Q: The target is the bacterial small ribosomal subunit protein uS15, with this sequence: MSISLARKADVRKDHGRHDSDTGSPEVQIAVLTDRIKTLQDHFADHKHDHSSRRGLLAMVSRRNSLLRYLQRKNRDSYLETIKKLGLRK

The starting minibinder has this sequence: SIEEENALDDALLETLRKTYELYGKFYEEVLEEYKGDPDSREVRETEREFRKILRITRKLKEALERRRRANQ

Co-folded model of the target and the binder:
Amino acid sequence: MSISLARKADVRKDHGRHDSDTGSPEVQIAVLTDRIKTLQDHFADHKHDHSSRRGLLAMVSRRNSLLRYLQRKNRDSYLETIKKLGLRK
Amino acid sequence: SIEEENALDDALLETLRKTYELYGKFYEEVLEEYKGDPDSREVRETEREFRKILRITRKLKEALERRRRANQ
């Protein structure tokens, strides 16, 4: 009976996805949305900042993952989150 | 109501489409700027993040569309 390092890494990664960090998925989505807006506004004045460009992409990817998770786990909360945060634009 | 849910799902789908287009343009700009150095950390990290956005956005879009079709 042996456990590969790859399996241990996958299990820990899955646990991180199932367990919210320090806040609920709804809170994390709200924080990311504010950070994304701020960074987009920053981009208007600093178009060649590649570090900020990568950071923006990472935040959008994380927010989309959380939204997909929330839509699967608690659709009512997902709908409220979209409505509250104005993601409709 | 189902109409309200569809409208909220439509809003997210539209946001996803705009987001996909915006970040696709960002990725294309990085490819053009670093075309002579495709092995740079800048290109590799940007490509990795864009591929994550693409996969997650597609999965979310498909899930919402599948739900819509199931509700007719």
């Amino acid at each position: 009976m042996s456990i590969s390092l790859a399996r241990k890494a996958d299990v820990r990664k899955d646990h991180g996805r199932h367990d919210s960090d320090t806040g609920s998925p709804e809170v994390q989505i709200a924080v990311l949305t504010d950070r994304i807006k701020t960074l987009q506004d920053h981009f208007a004045d600093h178009k060649h900042d590649h570090s900020s460009r990568r950071g923006l992409l990472a935040m959008v990817s994380r927010r989309n993952s959380l939204l997909r998770y929330l839509q699967r786990k608690n659709r009512d909360s997902y709908l409220e989150t979209i409505k509250k945060l104005g993601l409709r634009k | 109501s189902i109409e309200e849910e569809n409208a909220l799902d439509d809003a997210l789908l539209e946001t996803l489409r705009k987001t996909y287009e915006l970040y696709g343009k960002f990725y294309e700009e990085v490819l053009e700027e670093y075309k002579g150095d495709p092995d740079s950390r800048e290109v590799r990290e940007t490509e990795r993040e864009f591929r994550k956005i693409l996969r997650i956005t597609r999965k979310l879009k498909e899930a919402l569309e599948r739900r819509r079709r199931a509700n007719q």

All structures and binding effects here are computed predictions, not measurements.

The first design makes the swaps F26R and K52Q. Binder Phe26 rests against target Arg53 and Leu56, while binder Lys52 only grazes target Ser61. Is the pair predicted to be beneficial, detrimental or neutral?

A: Strongly detrimental, so the start remains the current lead. No reliable bound arrangement emerges. Replacing an aromatic ring with a positive charge beside target Arg53 is a plausible cause, though the swaps are not tested separately.

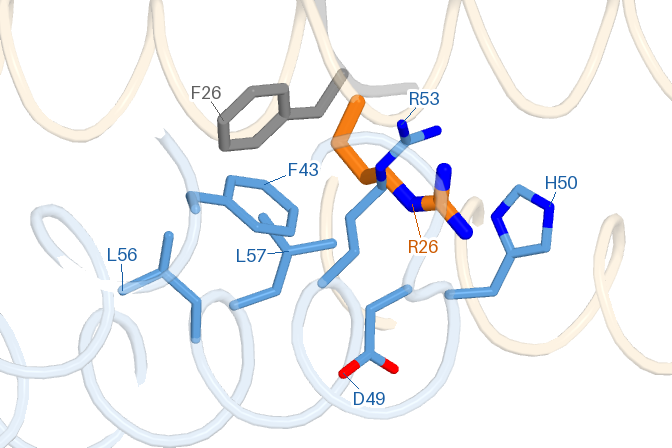
F26R is overlaid on the earlier pose near target Arg53, Leu56 and Leu57, with the old side chain gray, the new one orange and target residues blue. These views use one predicted model apiece and draw its polar contacts as dashes; the text goes by what most predictions agree on, which may be fewer bonds.

Q: Binder Glu45 lies against target Arg54 and forms a salt bridge with it. Which word fits the predicted binding of E45K, stronger or weaker?

A: Weaker. Lys45 still touches Arg54, but their like charges probably repel. Binder Thr46 gains a hydrogen bond to that arginine, while binder Thr15 loses its bond to the backbone of target Leu87.

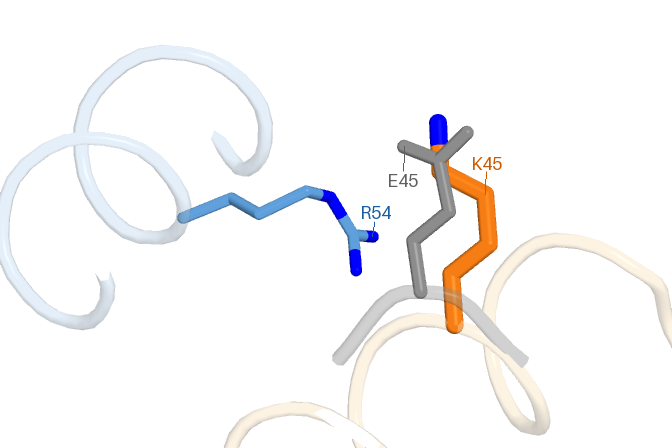
E45K is shown beside target Arg54.

Q: E29L replaces a binder glutamate that forms a salt bridge with target Arg53. Can this design be expected to out-bind the current lead?

A: No, it falls far short, and cannot be placed on the target with confidence. Leucine offers neither charge nor hydrogen bonding, so losing the pairing with Arg53 is the likely problem.

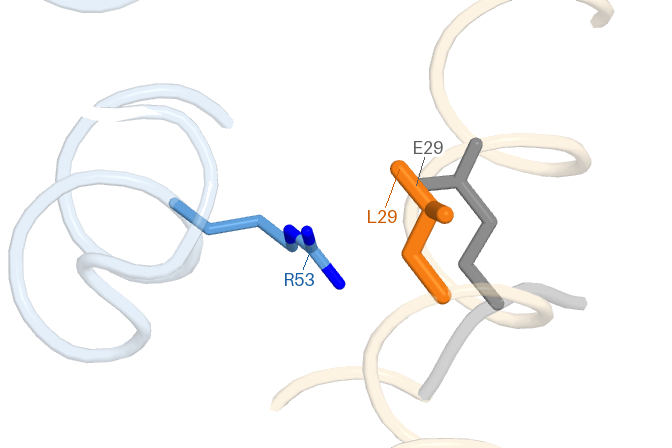
E29L is overlaid on the earlier pose beside target Arg53.

Q: Binder Thr19, in the first helix, just brushes target Val60. Is the T19E design predicted to be a stronger binder than the current lead?

A: Yes, far stronger, and it takes the lead. Glu19 forms a salt bridge with target Arg63 and a hydrogen bond with target Asn64, which loses its bond to binder Thr57. The longer side chain seems to reach polar partners that threonine cannot.

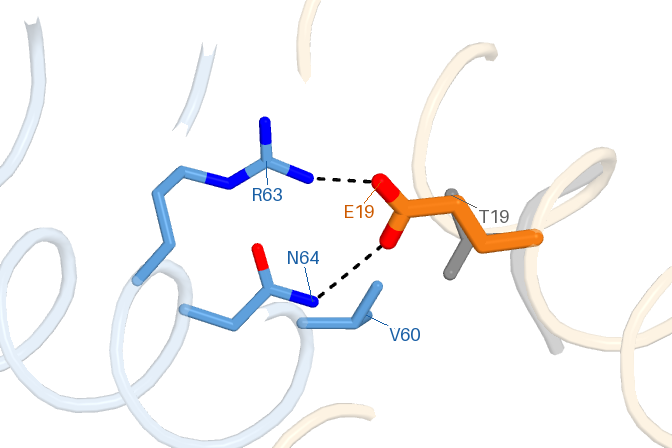
T19E is shown with target Val60, Arg63 and Asn64.

Q: In the binder's second helix, Ile53 contacts target Leu57, Val60 and Ser61, and binder Leu60 leans on target Arg68. Do I53F and L60Q together weaken or strengthen the modelled grip?

A: They strengthen it, and both join T19E in the current lead. Phe53 sits on target Leu57 and Val60, Gln60 stays against target Arg68, and binder Glu19 now meets Val60 too. The larger ring may cover that hydrophobic patch better, but the credit belongs to the pair.

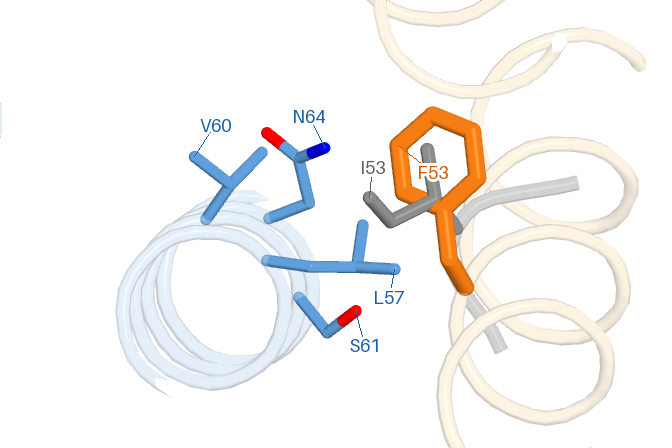
I53F is shown with target Leu57, Val60, Ser61 and Asn64.

Q: Next come L8V, D9Y and E29Q. Binder Leu8 touches target Leu79, Ile82 and Lys83. Binder Asp9 pairs with target Arg75 and hydrogen-bonds to target Tyr78, and binder Glu29 pairs with target Arg53. With these swaps, would the binder be expected to hold on more firmly?

A: No, much less firmly. Val8 keeps the same neighbors, but Tyr9 trades its polar links for contact with target Leu79, and Gln29 hardly reaches Arg53. The lost salt bridges are the likeliest cause, though their separate costs are unknown.

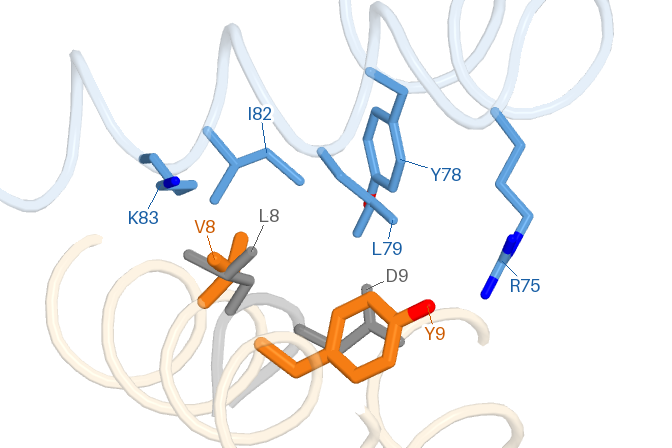
L8V and D9Y are shown with target Arg75, Tyr78, Leu79, Ile82 and Lys83.

Q: Binder Gln60 rests on target Arg68. Which label fits the prediction for Q60D: beneficial, detrimental or neutral?

A: Detrimental, by a wide margin, even though Asp60 adds a salt bridge to Arg68. The contacts do not readily explain this. Perhaps a short, charged side chain pays more for shedding water here than the bridge returns.

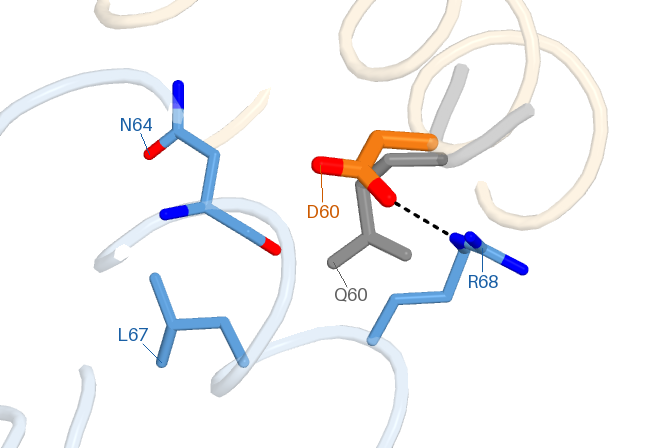
Q60D is shown with target Asn64, Leu67 and Arg68.

Q: Binder Thr46 touches target Arg54 and hydrogen-bonds to it. Is computed binding stronger or weaker with T46Y?

A: Neither; it is about equal, so the current lead stays. Tyr46 spreads across target Arg53, Arg54 and Leu57 but gives up the hydrogen bond, and neighboring contacts shift. The gains and losses may cancel.

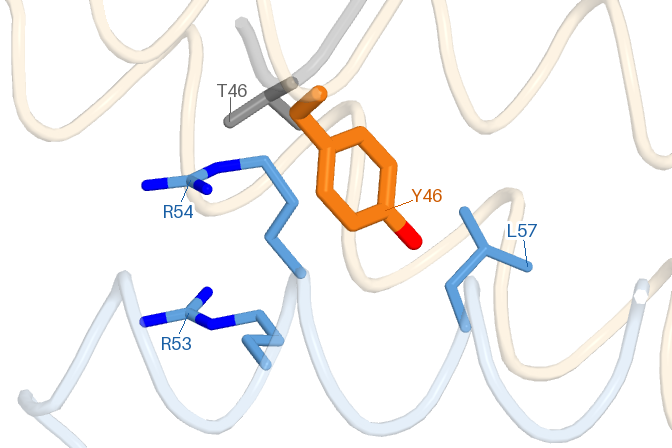
T46Y is shown with target Arg53, Arg54 and Leu57.

Q: Binder Tyr23 covers target Leu56, Leu57 and Val60, and binder Phe26 now lies against target His50, Arg53 and Arg54. Can a design with Y23L and F26Q out-bind the current lead?

A: No, it is predicted to fall short. Leu23 keeps those hydrophobic partners, while Gln26 touches and hydrogen-bonds to Arg53 but leaves His50 and Arg54. Broad aromatic surfaces probably fit this region better, though either swap could be responsible.

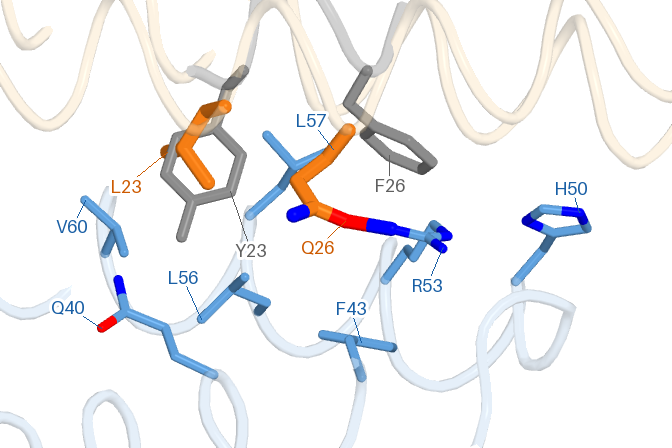
Y23L and F26Q are shown with target residues including His50, Arg53, Leu56, Leu57 and Val60.

Q: Binder Glu45 has its salt bridge to target Arg54, and binder Glu49 lies along target Arg54 and Leu57. Is the design with E45D and E49M a stronger binder than the current lead?

A: No, it is predicted to be equivalent, and neither swap is kept. Asp45 touches Arg54 without the bridge, and Met49 contacts target Leu57 and Ala58. Either that bridge matters little or methionine makes up for it.

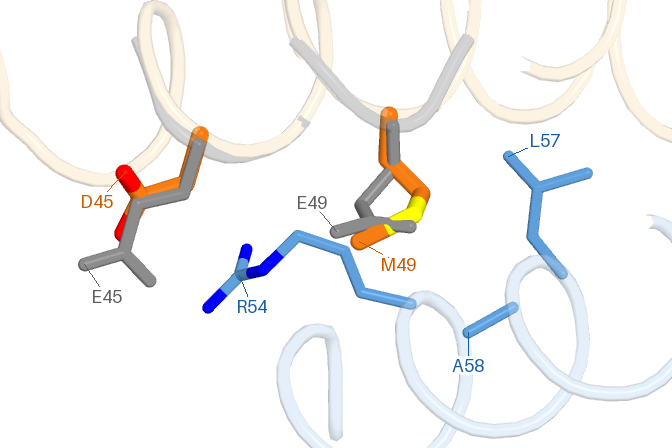
E49M and E45D are shown with target Arg54, Leu57 and Ala58.

Q: Binder Glu19 engages target Val60, Arg63 and Asn64, while binder Glu42 forms a salt bridge with target Arg54. Do E19Q and E42D weaken or strengthen the grip?

A: Neither; the modelled grip is essentially unchanged, and the current lead stands. Gln19 loses the Arg63 bridge but keeps the Val60 contact and the Asn64 hydrogen bond. Asp42 retains its bridge and also touches target His50. Reach and hydrogen bonding may matter more than charge at position 19, although new contacts from binder Thr57 and Gln60 to Asn64 could be compensating.

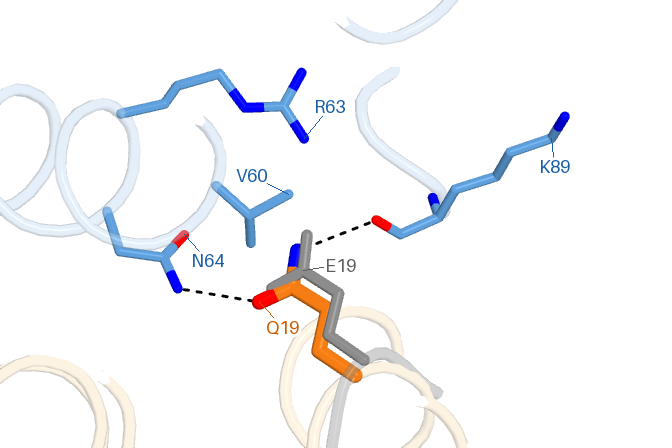
E19Q is shown with target Val60, Arg63, Asn64 and Lys89.

Q: Binder Leu12 sits on target Tyr78 and Ile82, binder Phe26 on target His50, Arg53 and Arg54, and binder Ile56 on target Ser61, Asn64 and Ser65. Would L12I, F26M and I56S make the binder hold on more firmly?

A: No, less firmly, by prediction. Ile12 exchanges Tyr78 for target Leu87, Met26 touches target Arg53 and Leu57, and Ser56 hydrogen-bonds to Asn64 but leaves Ser65. Binder Glu29 also loses its bridge to Arg53, and binder Glu19 its bond to Asn64. These indirect losses may contribute, but no single swap can be blamed.

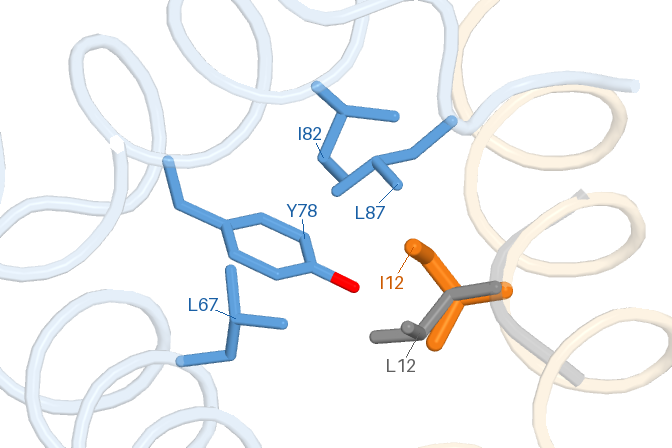
L12I is shown with target Leu67, Tyr78, Ile82 and Leu87.

Q: Binder Asp9 bonds to target Arg75 and Tyr78, binder Val30 touches target His50, and binder Glu49 touches target Arg54 and Leu57. Are D9E, V30L and E49L together beneficial, detrimental or neutral?

A: Detrimental in the prediction. Each new side chain keeps the old partners, so the direct contacts explain little. Binder Phe26 loses its contact with Arg54, and binder Thr46 its hydrogen bond there, which may signal a poorer fit around that arginine.

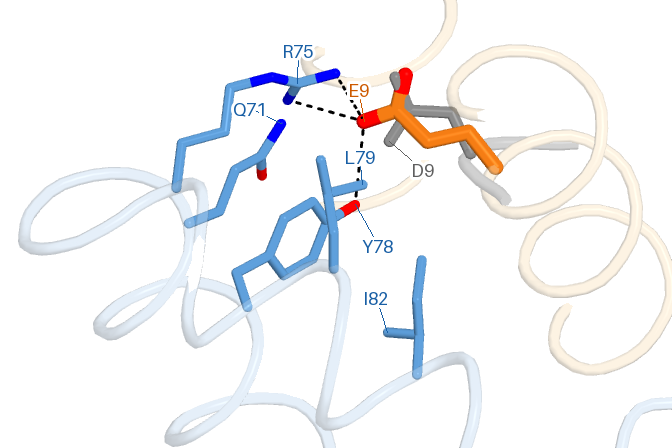
D9E is shown with target Gln71, Arg75, Tyr78, Leu79 and Ile82.

Q: Another design combines T46Y, Q60M and L64I. Binder Thr46 hydrogen-bonds to target Arg54, binder Gln60 rests on target Arg68, and binder Leu64 skims target Tyr78. Is predicted binding stronger or weaker?

A: Stronger, and this becomes the current lead. Met60 lies against target Asn64, Leu67, Arg68 and Gln71, with a backbone hydrogen bond to Gln71. Tyr46 covers target Arg54 and Leu57, while Ile64 makes only glancing contact. Since T46Y alone is about neutral, methionine's long, flexible, nonpolar chain is a tempting explanation, but its effect is not isolated.

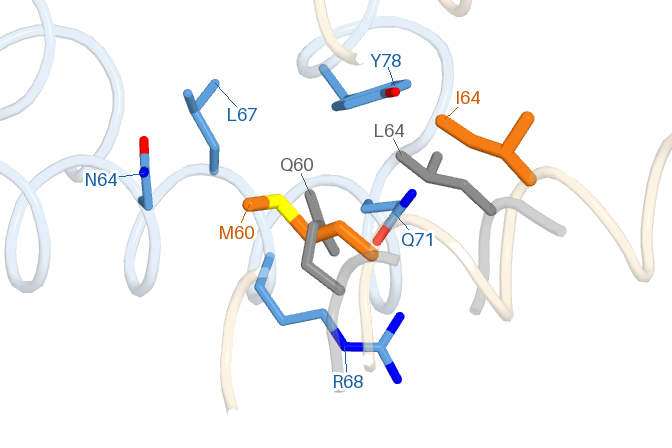
Q60M and L64I are shown with target Asn64, Leu67, Arg68, Gln71 and Tyr78.

Q: Binder Glu49 now contacts target Arg54, Leu57 and Ala58. Binder Phe50 also meets Leu57, and binder Ile56 meets target Ser61, Asn64 and Ser65. Can a design with E49V, F50M and I56L out-bind the current lead?

A: No, its computed binding falls far short. Met50 stays on Leu57, but Val49 loses Arg54 and Leu56 loses Asn64. On the other helix, binder Leu22 and Tyr23 lose their links to target Gln40. The altered shapes may together disturb how both helices sit.

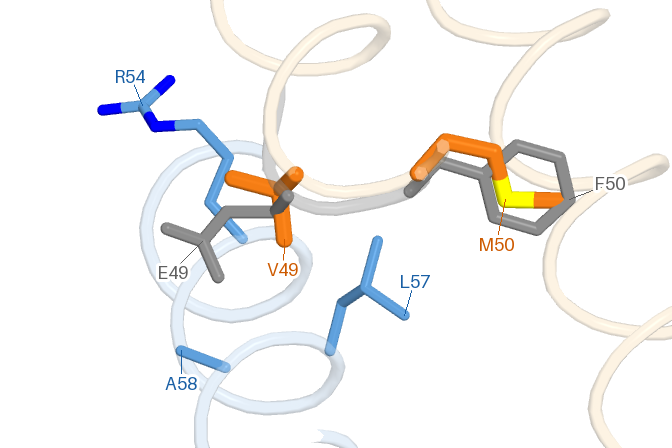
E49V and F50M are shown with target Arg54, Leu57 and Ala58.

Q: Binder Glu5 forms a salt bridge with target Arg75 and touches target Leu79. Is the E5S design a stronger binder than the current lead?

A: No, the two are predicted to be equivalent, so Glu5 stays. Ser5 hydrogen-bonds to Arg75, and binder Glu45 regains a salt bridge to target Arg54. A small polar residue may suffice because binder Asp9 also pairs with Arg75.

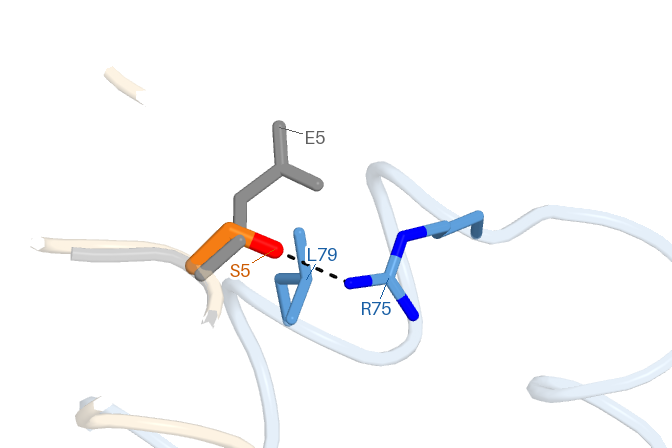
E5S is shown with target Arg75 and Leu79.

Q: Binder Glu4 and Glu5 pair with target Lys83 and Arg75, respectively, and binder Glu33 hydrogen-bonds to target His48 and His50. Do E4D, E5L and E33R weaken or strengthen the grip?

A: They greatly weaken the predicted grip, leaving no trustworthy complex to inspect. Removing acidic groups and adding an arginine probably suits this positively charged surface poorly, though the individual effects are unknown.

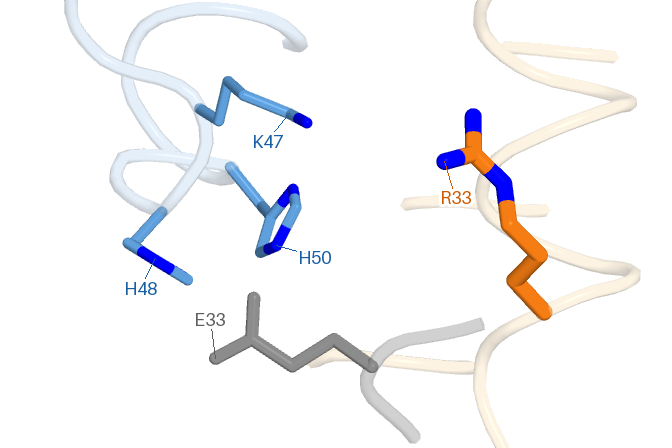
E33R is overlaid on the earlier pose near target Lys47, His48 and His50.

Q: Which design ranks best overall?

A: The one carrying T19E, T46Y, I53F, L60M and L64I relative to the start. It is predicted to bind far better than the start, with a confidently modelled interface. Its sequence is: SIEEENALDDALLETLRKEYELYGKFYEEVLEEYKGDPDSREVREYEREFRKFLRITRKMKEAIERRRRANQ

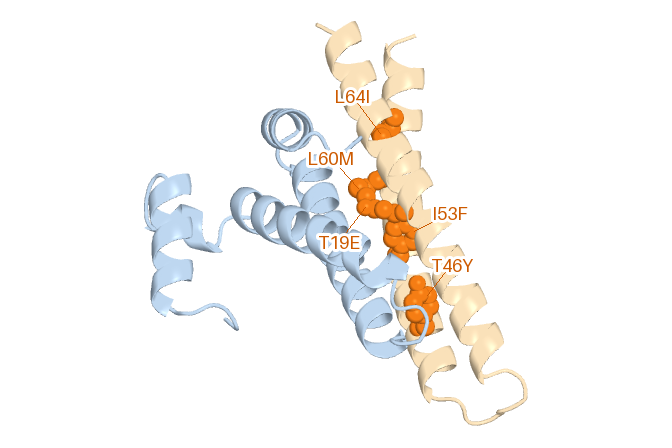
The whole final complex shows the target in pale blue, the binder in pale orange and side chains that differ from the start as orange spheres.

Q: What does this target want from a binder?

A: The predictions favor a hydrophobic center flanked by acidic and polar groups. In the center, the binder's aromatic Tyr23, Phe50 and Phe53 cover the patch formed by target Leu56, Leu57 and Val60, and binder Phe26 lies on target Arg53. Further along, binder Ile56 and Met60 follow the target helix from Ser61 to Gln71, while binder Leu8 and Leu12 meet the region around target Tyr78 and Ile82. Much of the support for these choices comes from combined swaps.

Around that center, the predictions favor binder Glu29 facing target Arg53, and a long polar residue, glutamate or glutamine, at binder position 19 reaching target Asn64. The best design also keeps binder Asp9 by target Arg75 and binder Glu33 by target His48 and His50. Binder position 5 tolerates serine, and position 46 accepts threonine or tyrosine.

The predictions disfavor leucine at binder position 29, lysine at 45 and aspartate at 60, along with every tested combination that replaces Phe26 or Ile56. Added positive charge near the target's basic residues looks risky, yet even a complementary charge appears to need a side chain that fits its site.